# Editing a minibinder against a flagellar hook associated protein

The target was a flagellar hook associated protein from *Coprothermobacter*.

Target sequence: MDLRIGPTSGANQVNNLSKAPAKSSVDFAEALLSGYGIKLSGHASSRLVSREVFLDEERIQKIAQGIEELSKKGIREGVIILKDLAVVVGVPSRTIVTFKTPPFAKGGVFSQIDGAVILE

Starting binder sequence: NLPEFDYDSVDWDSYPKELRNLFQLALFLIEVFIGNGNASERALESVKELYDIVKKEAKKIYKELGDEEKKKKFLKDLEEALDYFESYVKLKNQ

Folding the sequences together gives this model.
């Protein structure tokens, strides 16, 4: 969808009226993701809002590239590995499900993940 | 019977935080593939690709720190983790 789809609807998604610094940073990431047709799950979105995860333009471009590579491989649920971030995605829905960030302690169940791509 | 990789066998606190995080990211990818039952050559190549990146960063960091012994130890620990996944792949493809 286009950048205006960012109204991921409602308040938080369009919190253009909240605070300029927080709004511009999160709104930019959501707008750029939307330009690539990429959605955020509620969990993934909340981690951007809380600043647990930061997505700059370079990371967003790599996520988009990773989704395309996973799609070409026929992968339905996959992981995009960036140098210090792992992004769990649903490929047909083009949705970021969650992030894994340092520290990468052991644990977690990913029984539906059927592939990964590595992008620096 | 596939041996489980022992996270506690690695002296994590002895390594710089950046290298610790990269190593654990590589182990995370291994856990993803094992949890999915994925033992394909593509999975193995993906793990090896990530491990090569970690090796490159370790060499760069330890060159800057001037600590050849810690570099050797880190690379040995990293190779043991890769050997673990390779053993998994061999077992699953019998």
């Amino acid at each position: 969808m286009d950048l205006r789809i960012g109204p991921t609807s409602g308040a938080n998604q369009v919190n253009n009226l909240s605070k300029a610094p927080a709004k511009s940073s999160v709104d930019f990431a959501e707008a750029l993701l939307s330009g690539y047709g990429i959605k955020l799950s509620g969990h993934a979105s909340s981690r951007l809002v809380s600043r647990e995860v930061f997505l700059d333009e370079e990371r967003i471009q790599k996520i988009a590239q990773g989704i395309e590579e996973l799609s070409k491989k026929g992968i339905r649920e996959g992981v995009i590995i960036l140098k210090d971030l792992a992004v769990v995605v649903g490929v047909p829905s083009r949705t970021i499900v969650t992030f894994k960030t340092p520290p990468f302690a052991k644990g977690g169940v990913f029984s539906q993940i059927d592939g990964a791509v590595i992008l620096e | 019977n596939l041996p489980e990789f022992d996270y506690d066998s690695v002296d994590w606190d002895s390594y710089p935080k950046e290298l610790r995080n990269l190593f654990q990211l590589a182990l995370f990818l291994i856990e993803v593939f094992i949890g999915n039952g994925n033992a394909s050559e593509r999975a193995l190549e993906s793990v090896k690709e990530l491990y090569d990146i970690v090796k490159k960063e370790a060499k760069k960091i330890y060159k800057e720190l001037g600590d050849e012994e810690k570099k050797k130890k880190f690379l040995k620990d990293l190779e043991e983790a890769l050997d673990y996944f390779e053993s998994y792949v061999k077992l699953k493809n019998q």

All structures and binding outcomes here were predicted by computation, and none was measured.

## Mutant 1: Tyr7Leu, Leu29Val and Arg42Ala

Introducing Tyr7Leu, Leu29Val and Arg42Ala into the binder decreased its predicted affinity, so the starting design remained the running best. Binder Tyr7 had rested against target Lys106, Leu29 against target Ile81, and Arg42 near the like-charged target Lys73. All three side chains shrank, which may have cost packing, but the mutant could not be placed reliably on the target.

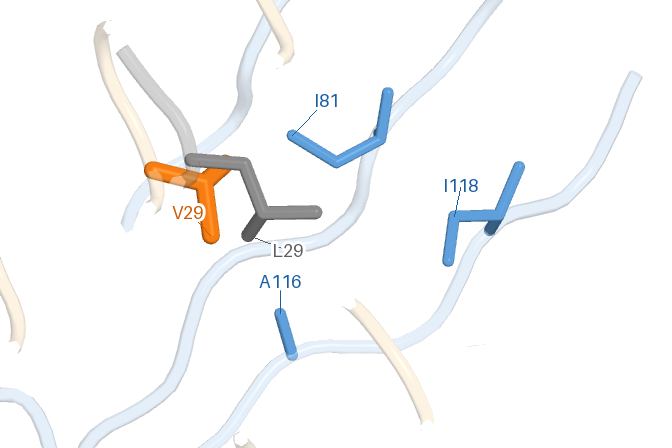
Leu29Val beside target Ile81, Ala116 and Ile118, with the old side chain gray, the new one orange and target residues blue. Each close-up shows one of several predicted models, with close polar atoms joined by dashes; the text goes by what most predictions agree on, which may be fewer bonds.

## Mutant 2: Leu25Ile and Ser46Val

Computed against the running best, Leu25Ile with Ser46Val was negative for binding. Leu25, in the binder's first helix, had lain against target Ile81 and Phe104, while Ser46, in the second, only grazed target Ala116 and Ile118. Both replacements branch close to the backbone, which can be awkward in a helix, though no dependable bound structure emerged to test that idea.

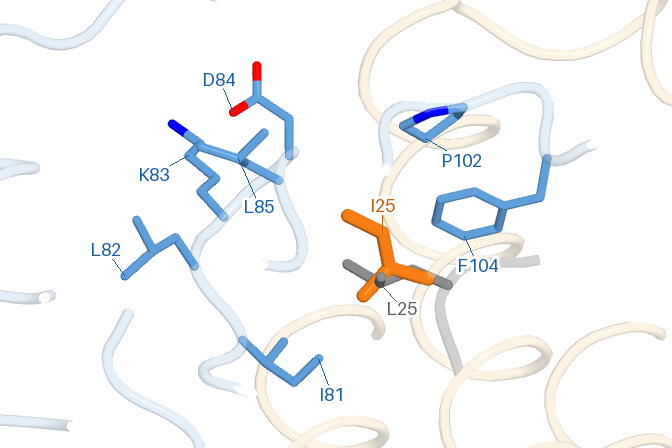
Leu25Ile among target residues including Ile81 and Phe104.

## Mutant 3: Tyr7Lys and Gln24Ala

Engineered with Tyr7Lys and Gln24Ala, the binder was predicted to be a looser partner. Its Gln24 had both touched target Phe104 and hydrogen-bonded to that residue's backbone, a bond an alanine side chain cannot make. Lys7 might also have repelled target Lys106. Both explanations were tentative, since the mutant's position on the target was uncertain.

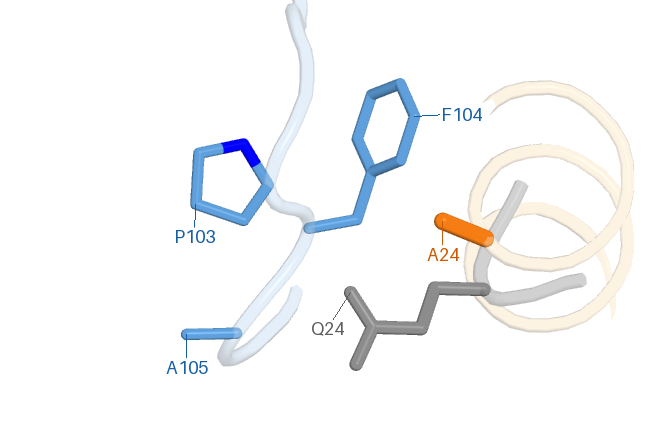
Gln24Ala beside target Pro103, Phe104 and Ala105.

## Mutant 4: Leu25Phe and Glu31Lys

With the running best as the baseline, Leu25Phe and Glu31Lys lowered modelled affinity. No trustworthy arrangement of the complex was found. A rigid ring may have fitted poorly where binder Leu25 met target Ile81 and Phe104. Alternatively, the charge reversal may have hurt, since binder Glu31 had brushed target Lys106.

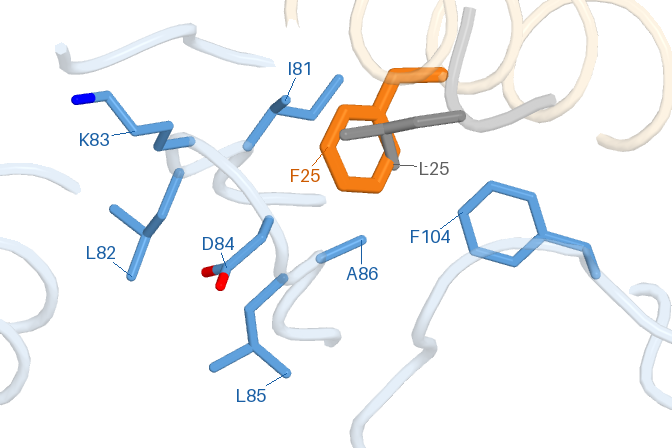
Leu25Phe among target residues including Ile81, Ala86 and Phe104.

## Mutant 5: Leu22Val, Leu29Phe and Leu50Glu

Leu22Val, Leu29Phe and Leu50Glu were expected to weaken the complex. Binder Leu22 had contacted target Lys83, while Leu29 and Leu50 converged on target Ile81. Adding both bulk and a charge around that hydrophobic strand residue plausibly disrupted the fit, although the binding geometry remained unresolved.

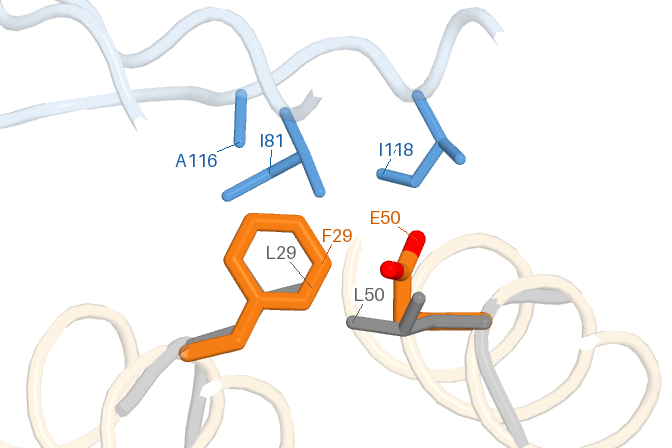
Leu29Phe and Leu50Glu, laid onto the earlier design's pose, near target Ile81, Ala116 and Ile118.

## Mutant 6: Tyr51Phe, Lys59Glu and Tyr88Phe

Introducing Tyr51Phe, Lys59Glu and Tyr88Phe left predicted affinity about the same, and the starting design stayed in place. These positions, in the binder's second and third helices, had no lasting contact with the target before or after. A few contacts shifted elsewhere, apparently with little net effect.

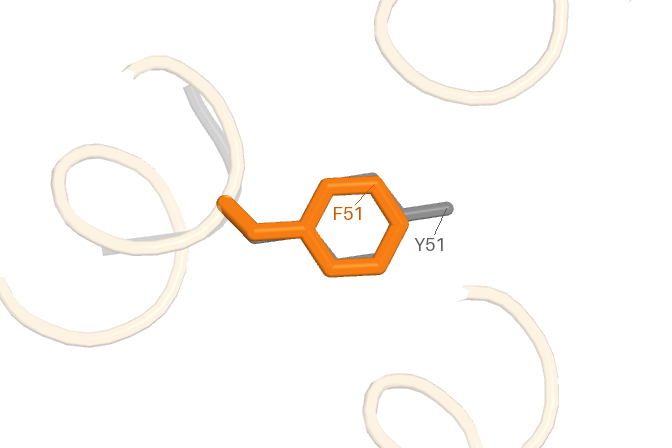
Tyr51Phe, with no target residue close enough to be drawn.

## Mutant 7: Leu22Arg and Ala43Leu

Computed against the running best, Leu22Arg with Ala43Leu was strongly positive for binding, and both edits were carried forward. Binder Leu22 had simply leaned on target Lys83. Arg22 kept that contact, hydrogen-bonded to the backbone of target Leu82 and Lys83, and formed a salt bridge with target Glu120. Arginine suits such a site because its long stem can pack while its charged tip reaches polar partners.

In the second helix, Ala43 had made no consistent contact, whereas Leu43 reached target Asp114 and Gly115. The unedited binder Gln24 and Leu25 gained packing too. Since the edits came together, neither could be given the credit alone.

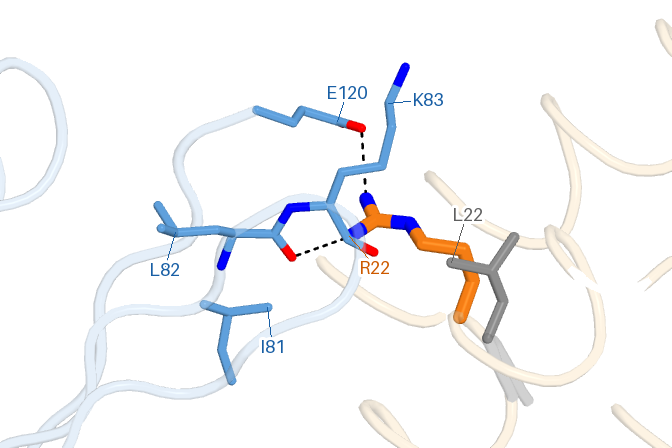
Leu22Arg beside target Ile81, Leu82, Lys83 and Glu120.

## Mutant 8: Val32Ile and Asn36Gln

With Val32Ile and Asn36Gln built in, the binder was modelled as a looser partner, and the pair was set aside. Binder Ile32 touched target Phe110 and Ile113, as valine had. In the binder's loop, Gln36 kept the backbone hydrogen bond to target Ile113 and added one to target Ser111. Elsewhere, however, binder Gln24 lost its bond to target Phe104, and both Gln24 and Leu25 lost some packing. These losses may have outweighed the local gain.

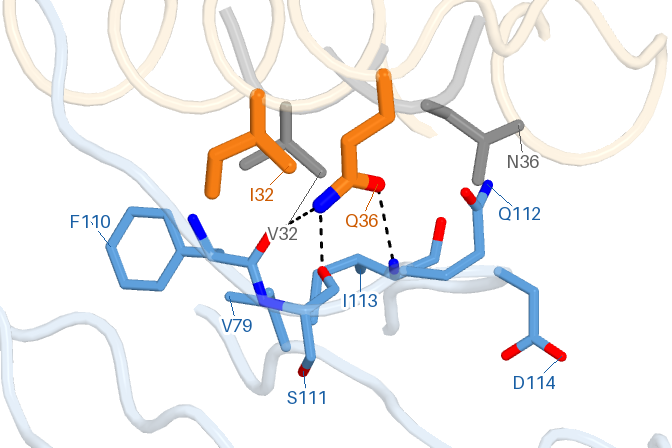
Asn36Gln and Val32Ile near target Val79 and Phe110 through Asp114.

## Mutant 9: Val32Ile and Gly35Leu

Relative to the running best, Val32Ile and Gly35Leu kept predicted affinity near baseline and were not retained. Binder residue 32 traded target Phe110 and Ile113 for target Val79, while Leu35 found no stable partner. Binder Gln24 again lost its bond to target Phe104, which suggested that this loss alone did not explain the previous outcome.

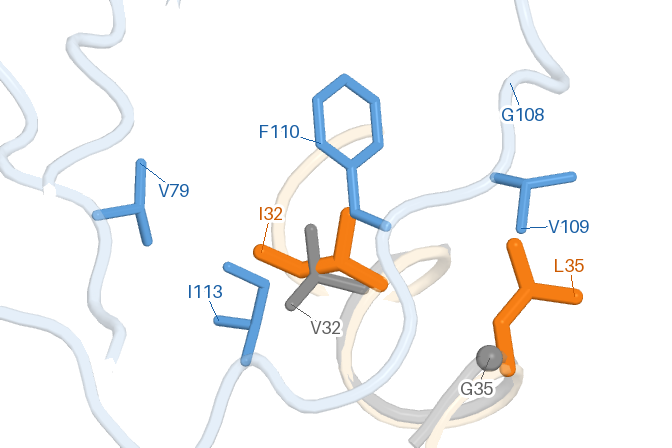
Val32Ile and Gly35Leu near target residues including Val79, Phe110 and Ile113.

## Mutant 10: Glu4Val, Arg42Phe and Ser46Ala

Glu4Val, Arg42Phe and Ser46Ala were expected to strengthen the complex, and all three joined the running best. Binder Arg42 had touched target Ile75; Phe42 lay against both Ile75 and Lys73 of the target. An uncharged ring can cover a lysine's hydrocarbon stem without repelling its tip. Binder Ala46 replaced serine's hydrogen bond to the backbone of target Ala116 with nonpolar contact.

Val4 gave up a salt bridge to target Lys106. Better hydrophobic packing along the second helix may have more than repaid the lost polar interactions, though no edit was tested alone.

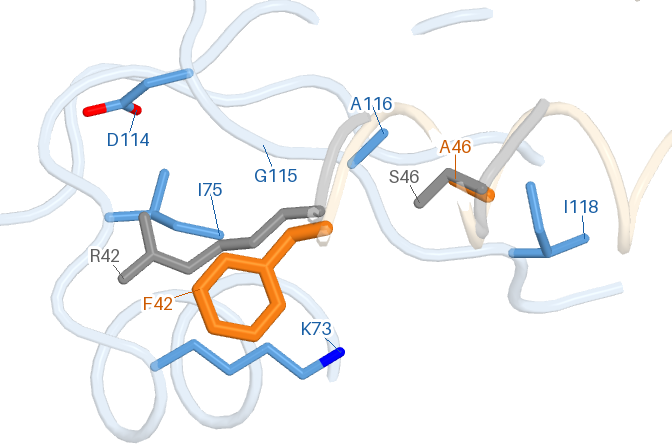
Arg42Phe and Ser46Ala near target residues including Lys73, Ile75 and Ala116.

## Mutant 11: Asn21Val, Val32Tyr and Leu50Ile

Introducing Asn21Val, Val32Tyr and Leu50Ile sharply decreased predicted affinity. Binder Asn21 had met target Pro102, Val32 had met target Phe110 and Ile113, and Leu50 had met target Ile81 and Ile118. Tyrosine may have been too large for valine's space, but without a credible bound structure the other edits remained suspects too.

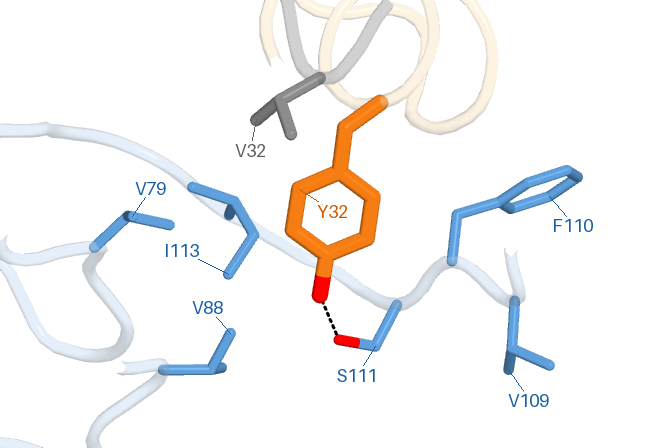
Val32Tyr among target residues including Val79, Phe110 and Ile113.

## Mutant 12: Tyr7Asp and Leu43Val

The computed effect of Tyr7Asp with Leu43Val, against the running best, was negative for binding. Binder Asp7 kept tyrosine's contact with target Lys106 and added a salt bridge. Leu43, however, had covered target Ile113, Asp114 and Gly115, and the shorter valine scarcely reached the latter two. Nearby binder Ser40 also lost its hydrogen bond to target Asp114. The new charge pair apparently could not compensate.

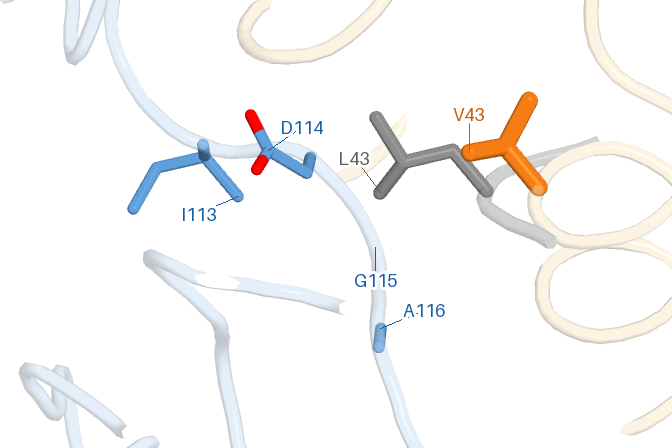
Leu43Val beside target Ile113 through Ala116.

## Mutant 13: Asn21Ser, Gln24Met and Glu57Leu

Engineered with Asn21Ser, Gln24Met and Glu57Leu, the binder became a much looser partner in the prediction. Its residue 21 moved from target Pro102 to target Asp84. Met24 lay against target Pro103 and Phe104 but lacked glutamine's hydrogen bond, and Leu57 lost glutamate's salt bridge to target Lys83. Binder Leu25 and Phe28 also came off target Ile81 and Ala86, respectively, suggesting that the first helix sat differently.

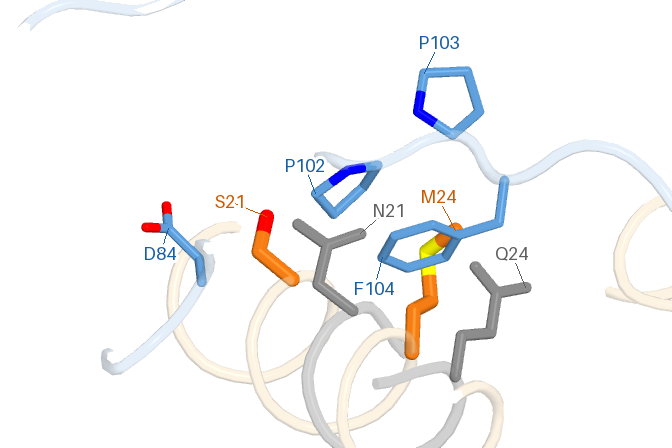
Gln24Met and Asn21Ser near target Asp84, Pro102, Pro103 and Phe104.

## Mutant 14: Val32Ile and Asn36Gln

With the running best as the baseline, Val32Ile and Asn36Gln raised predicted affinity and were carried forward. Binder Ile32 stayed on target Ile113 but left target Phe110. Where Asn36 had bonded only to the backbone of target Ile113, the longer Gln36 also reached the backbone of target Phe110 and Gln112. Binder Arg22 regained a bond to target Leu82 that had lapsed in mutant 10.

The same pair had lowered predicted affinity in mutant 8, before Val4, Phe42 and Ala46 were present. This time binder Gln24 kept its hydrogen bond, so the new background may have let Gln36 engage the target loop without disturbing the first helix.

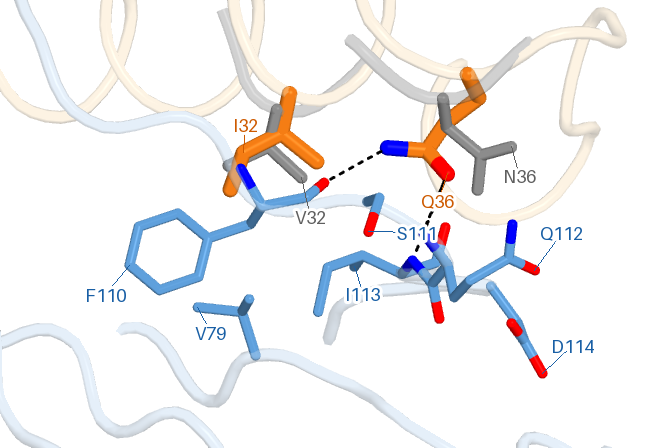
Asn36Gln and Val32Ile beside target residues including Phe110, Gln112 and Ile113.

## Mutant 15: Phe28Met and Leu44Lys

Phe28Met and Leu44Lys were expected to weaken the complex greatly. Binder Phe28 had spanned target Ala86, Lys100 and Phe110, and the narrower methionine no longer touched Ala86. Binder Arg22 also lost its hydrogen bonds to the target backbone. Position 44 had no persistent target contact in either form, so any effect of the lysine was probably indirect.

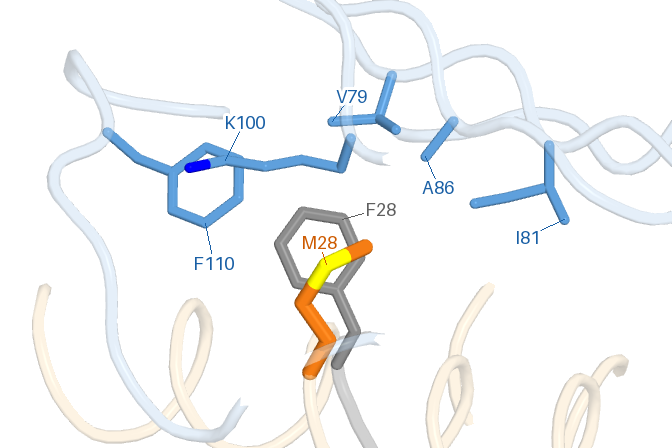
Phe28Met among target Val79, Ile81, Ala86, Lys100 and Phe110.

## Mutant 16: Phe28Met and Asp83Glu

Introducing Phe28Met and Asp83Glu into the binder decreased its modelled affinity. Met28 again missed target Ala86, and binder Leu50 came off target Ile81. Binder position 83, in the third helix, made no regular contact before or after. Two declines sharing Phe28Met pointed to the aromatic ring as important, though their different sizes suggested that the accompanying edits mattered too.

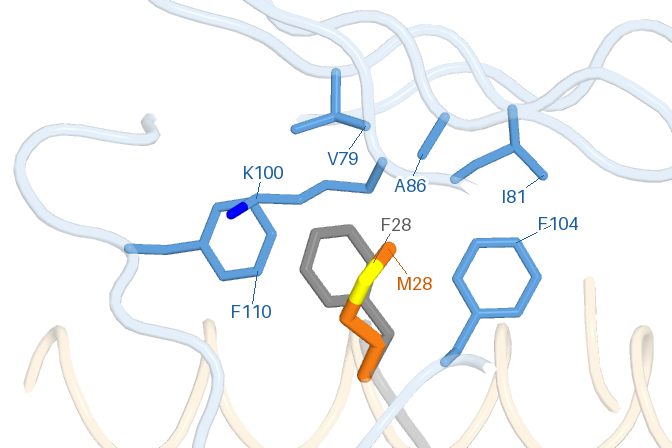
Phe28Met near target residues including Ala86, Lys100, Phe104 and Phe110.

## Mutant 17: Pro3Lys and Leu82Lys

Computed against the running best, Pro3Lys with Leu82Lys was essentially flat for binding and was not kept. Neither binder position, one in the opening loop and one in the third helix, engaged the target, and the added charges left the interface contacts as they were.

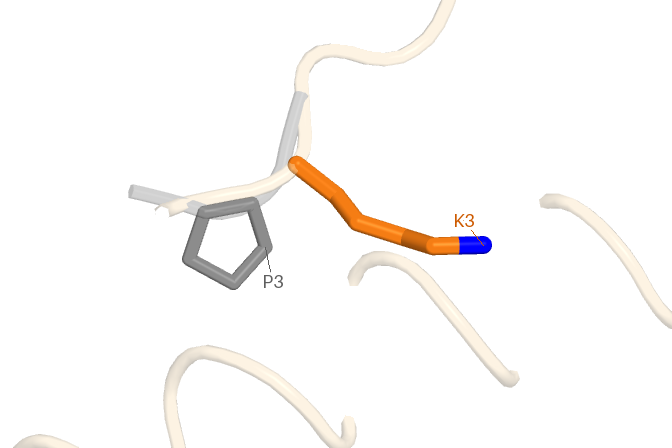
Pro3Lys, with no target residue near enough to appear.

## Mutant 18: Leu25Ala, Gln36Asn and Ile53Lys

With Leu25Ala, Gln36Asn and Ile53Lys built in, the binder was predicted to be a far looser partner. Its Ala25 still touched target Phe104 but no longer reached target Ile81 or Asp84. Asn36 bonded to the backbone of target Ser111 and Ile113, giving up Phe110 and Gln112, and binder Arg22 lost its hold on target Lys83. Lys53 gained a salt bridge with target Glu120, which seemingly could not offset such widespread losses.

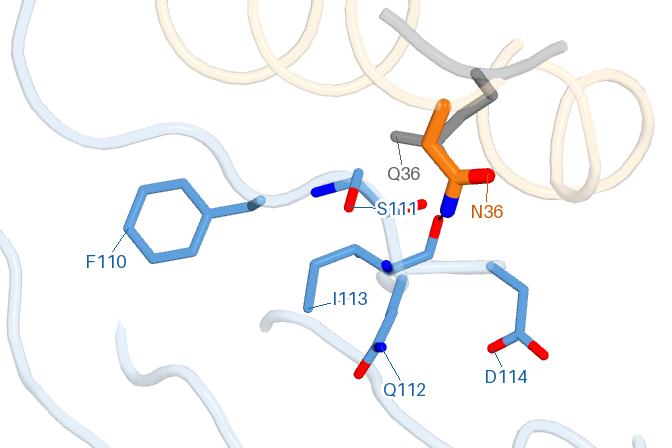
Gln36Asn beside target Phe110 through Asp114.

## Mutant 19: Lys17Glu, Gly37Glu and Tyr51Phe

Relative to the running best, Lys17Glu, Gly37Glu and Tyr51Phe held computed affinity near baseline and were not adopted. None of these binder positions made sustained contact with the target. Binder Arg22 and Ile53 both lost their interactions with target Glu120, hinting that those were dispensable here.

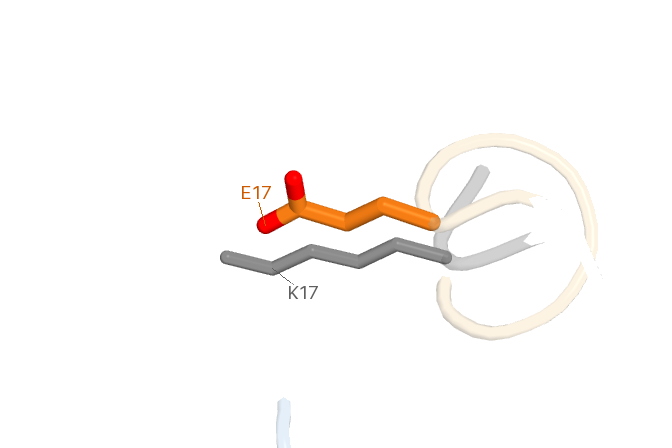
Lys17Glu, with no target residue close enough to be shown.

## The overall best design

Mutant 14 was the overall best, with far better predicted binding than the start and a confidently modelled interface. It carried Glu4Val, Leu22Arg, Val32Ile, Asn36Gln, Arg42Phe, Ala43Leu and Ser46Ala.

Final binder sequence: NLPVFDYDSVDWDSYPKELRNRFQLALFLIEIFIGQGNASEFLLEAVKELYDIVKKEAKKIYKELGDEEKKKKFLKDLEEALDYFESYVKLKNQ

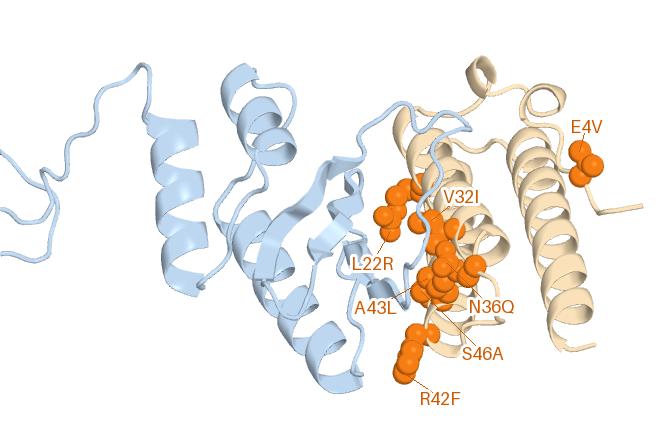
The whole final complex, with the target pale blue, the binder pale orange and side chains that differ from the start as orange spheres.

## What this target wants from a binder

The predictions favored a hydrophobic face spread over two helices. On the binder's first helix, that meant leucines at 25 and 29 against target Ile81, an aromatic ring at 28 against target Ala86, Lys100 and Phe110, and a modest aliphatic residue at 32 against target Ile113. On the second, it meant phenylalanine at 42 against target Lys73 and Ile75, leucine's reach at 43, a small alanine at 46, and Leu50 and Ile53 over target Ile118.

Around that face, they favored polar side chains able to reach the backbone of the target's loops: Arg22 to target Leu82 and Lys83, Gln24 to target Phe104, and Gln36 to target Phe110, Gln112 and Ile113. Gln36, paired with Ile32, helped only once Val4, Phe42 and Ala46 were in place.

They disfavored mutants that reshaped binder Leu25, Leu29 or Leu50, removed the ring at 28 or the amide at 24, shortened Leu43, or put tyrosine at 32, although each of those edits came with others. New salt bridges did not rescue mutants that lost packing, and sets of edits lying wholly outside the interface left predicted binding about the same.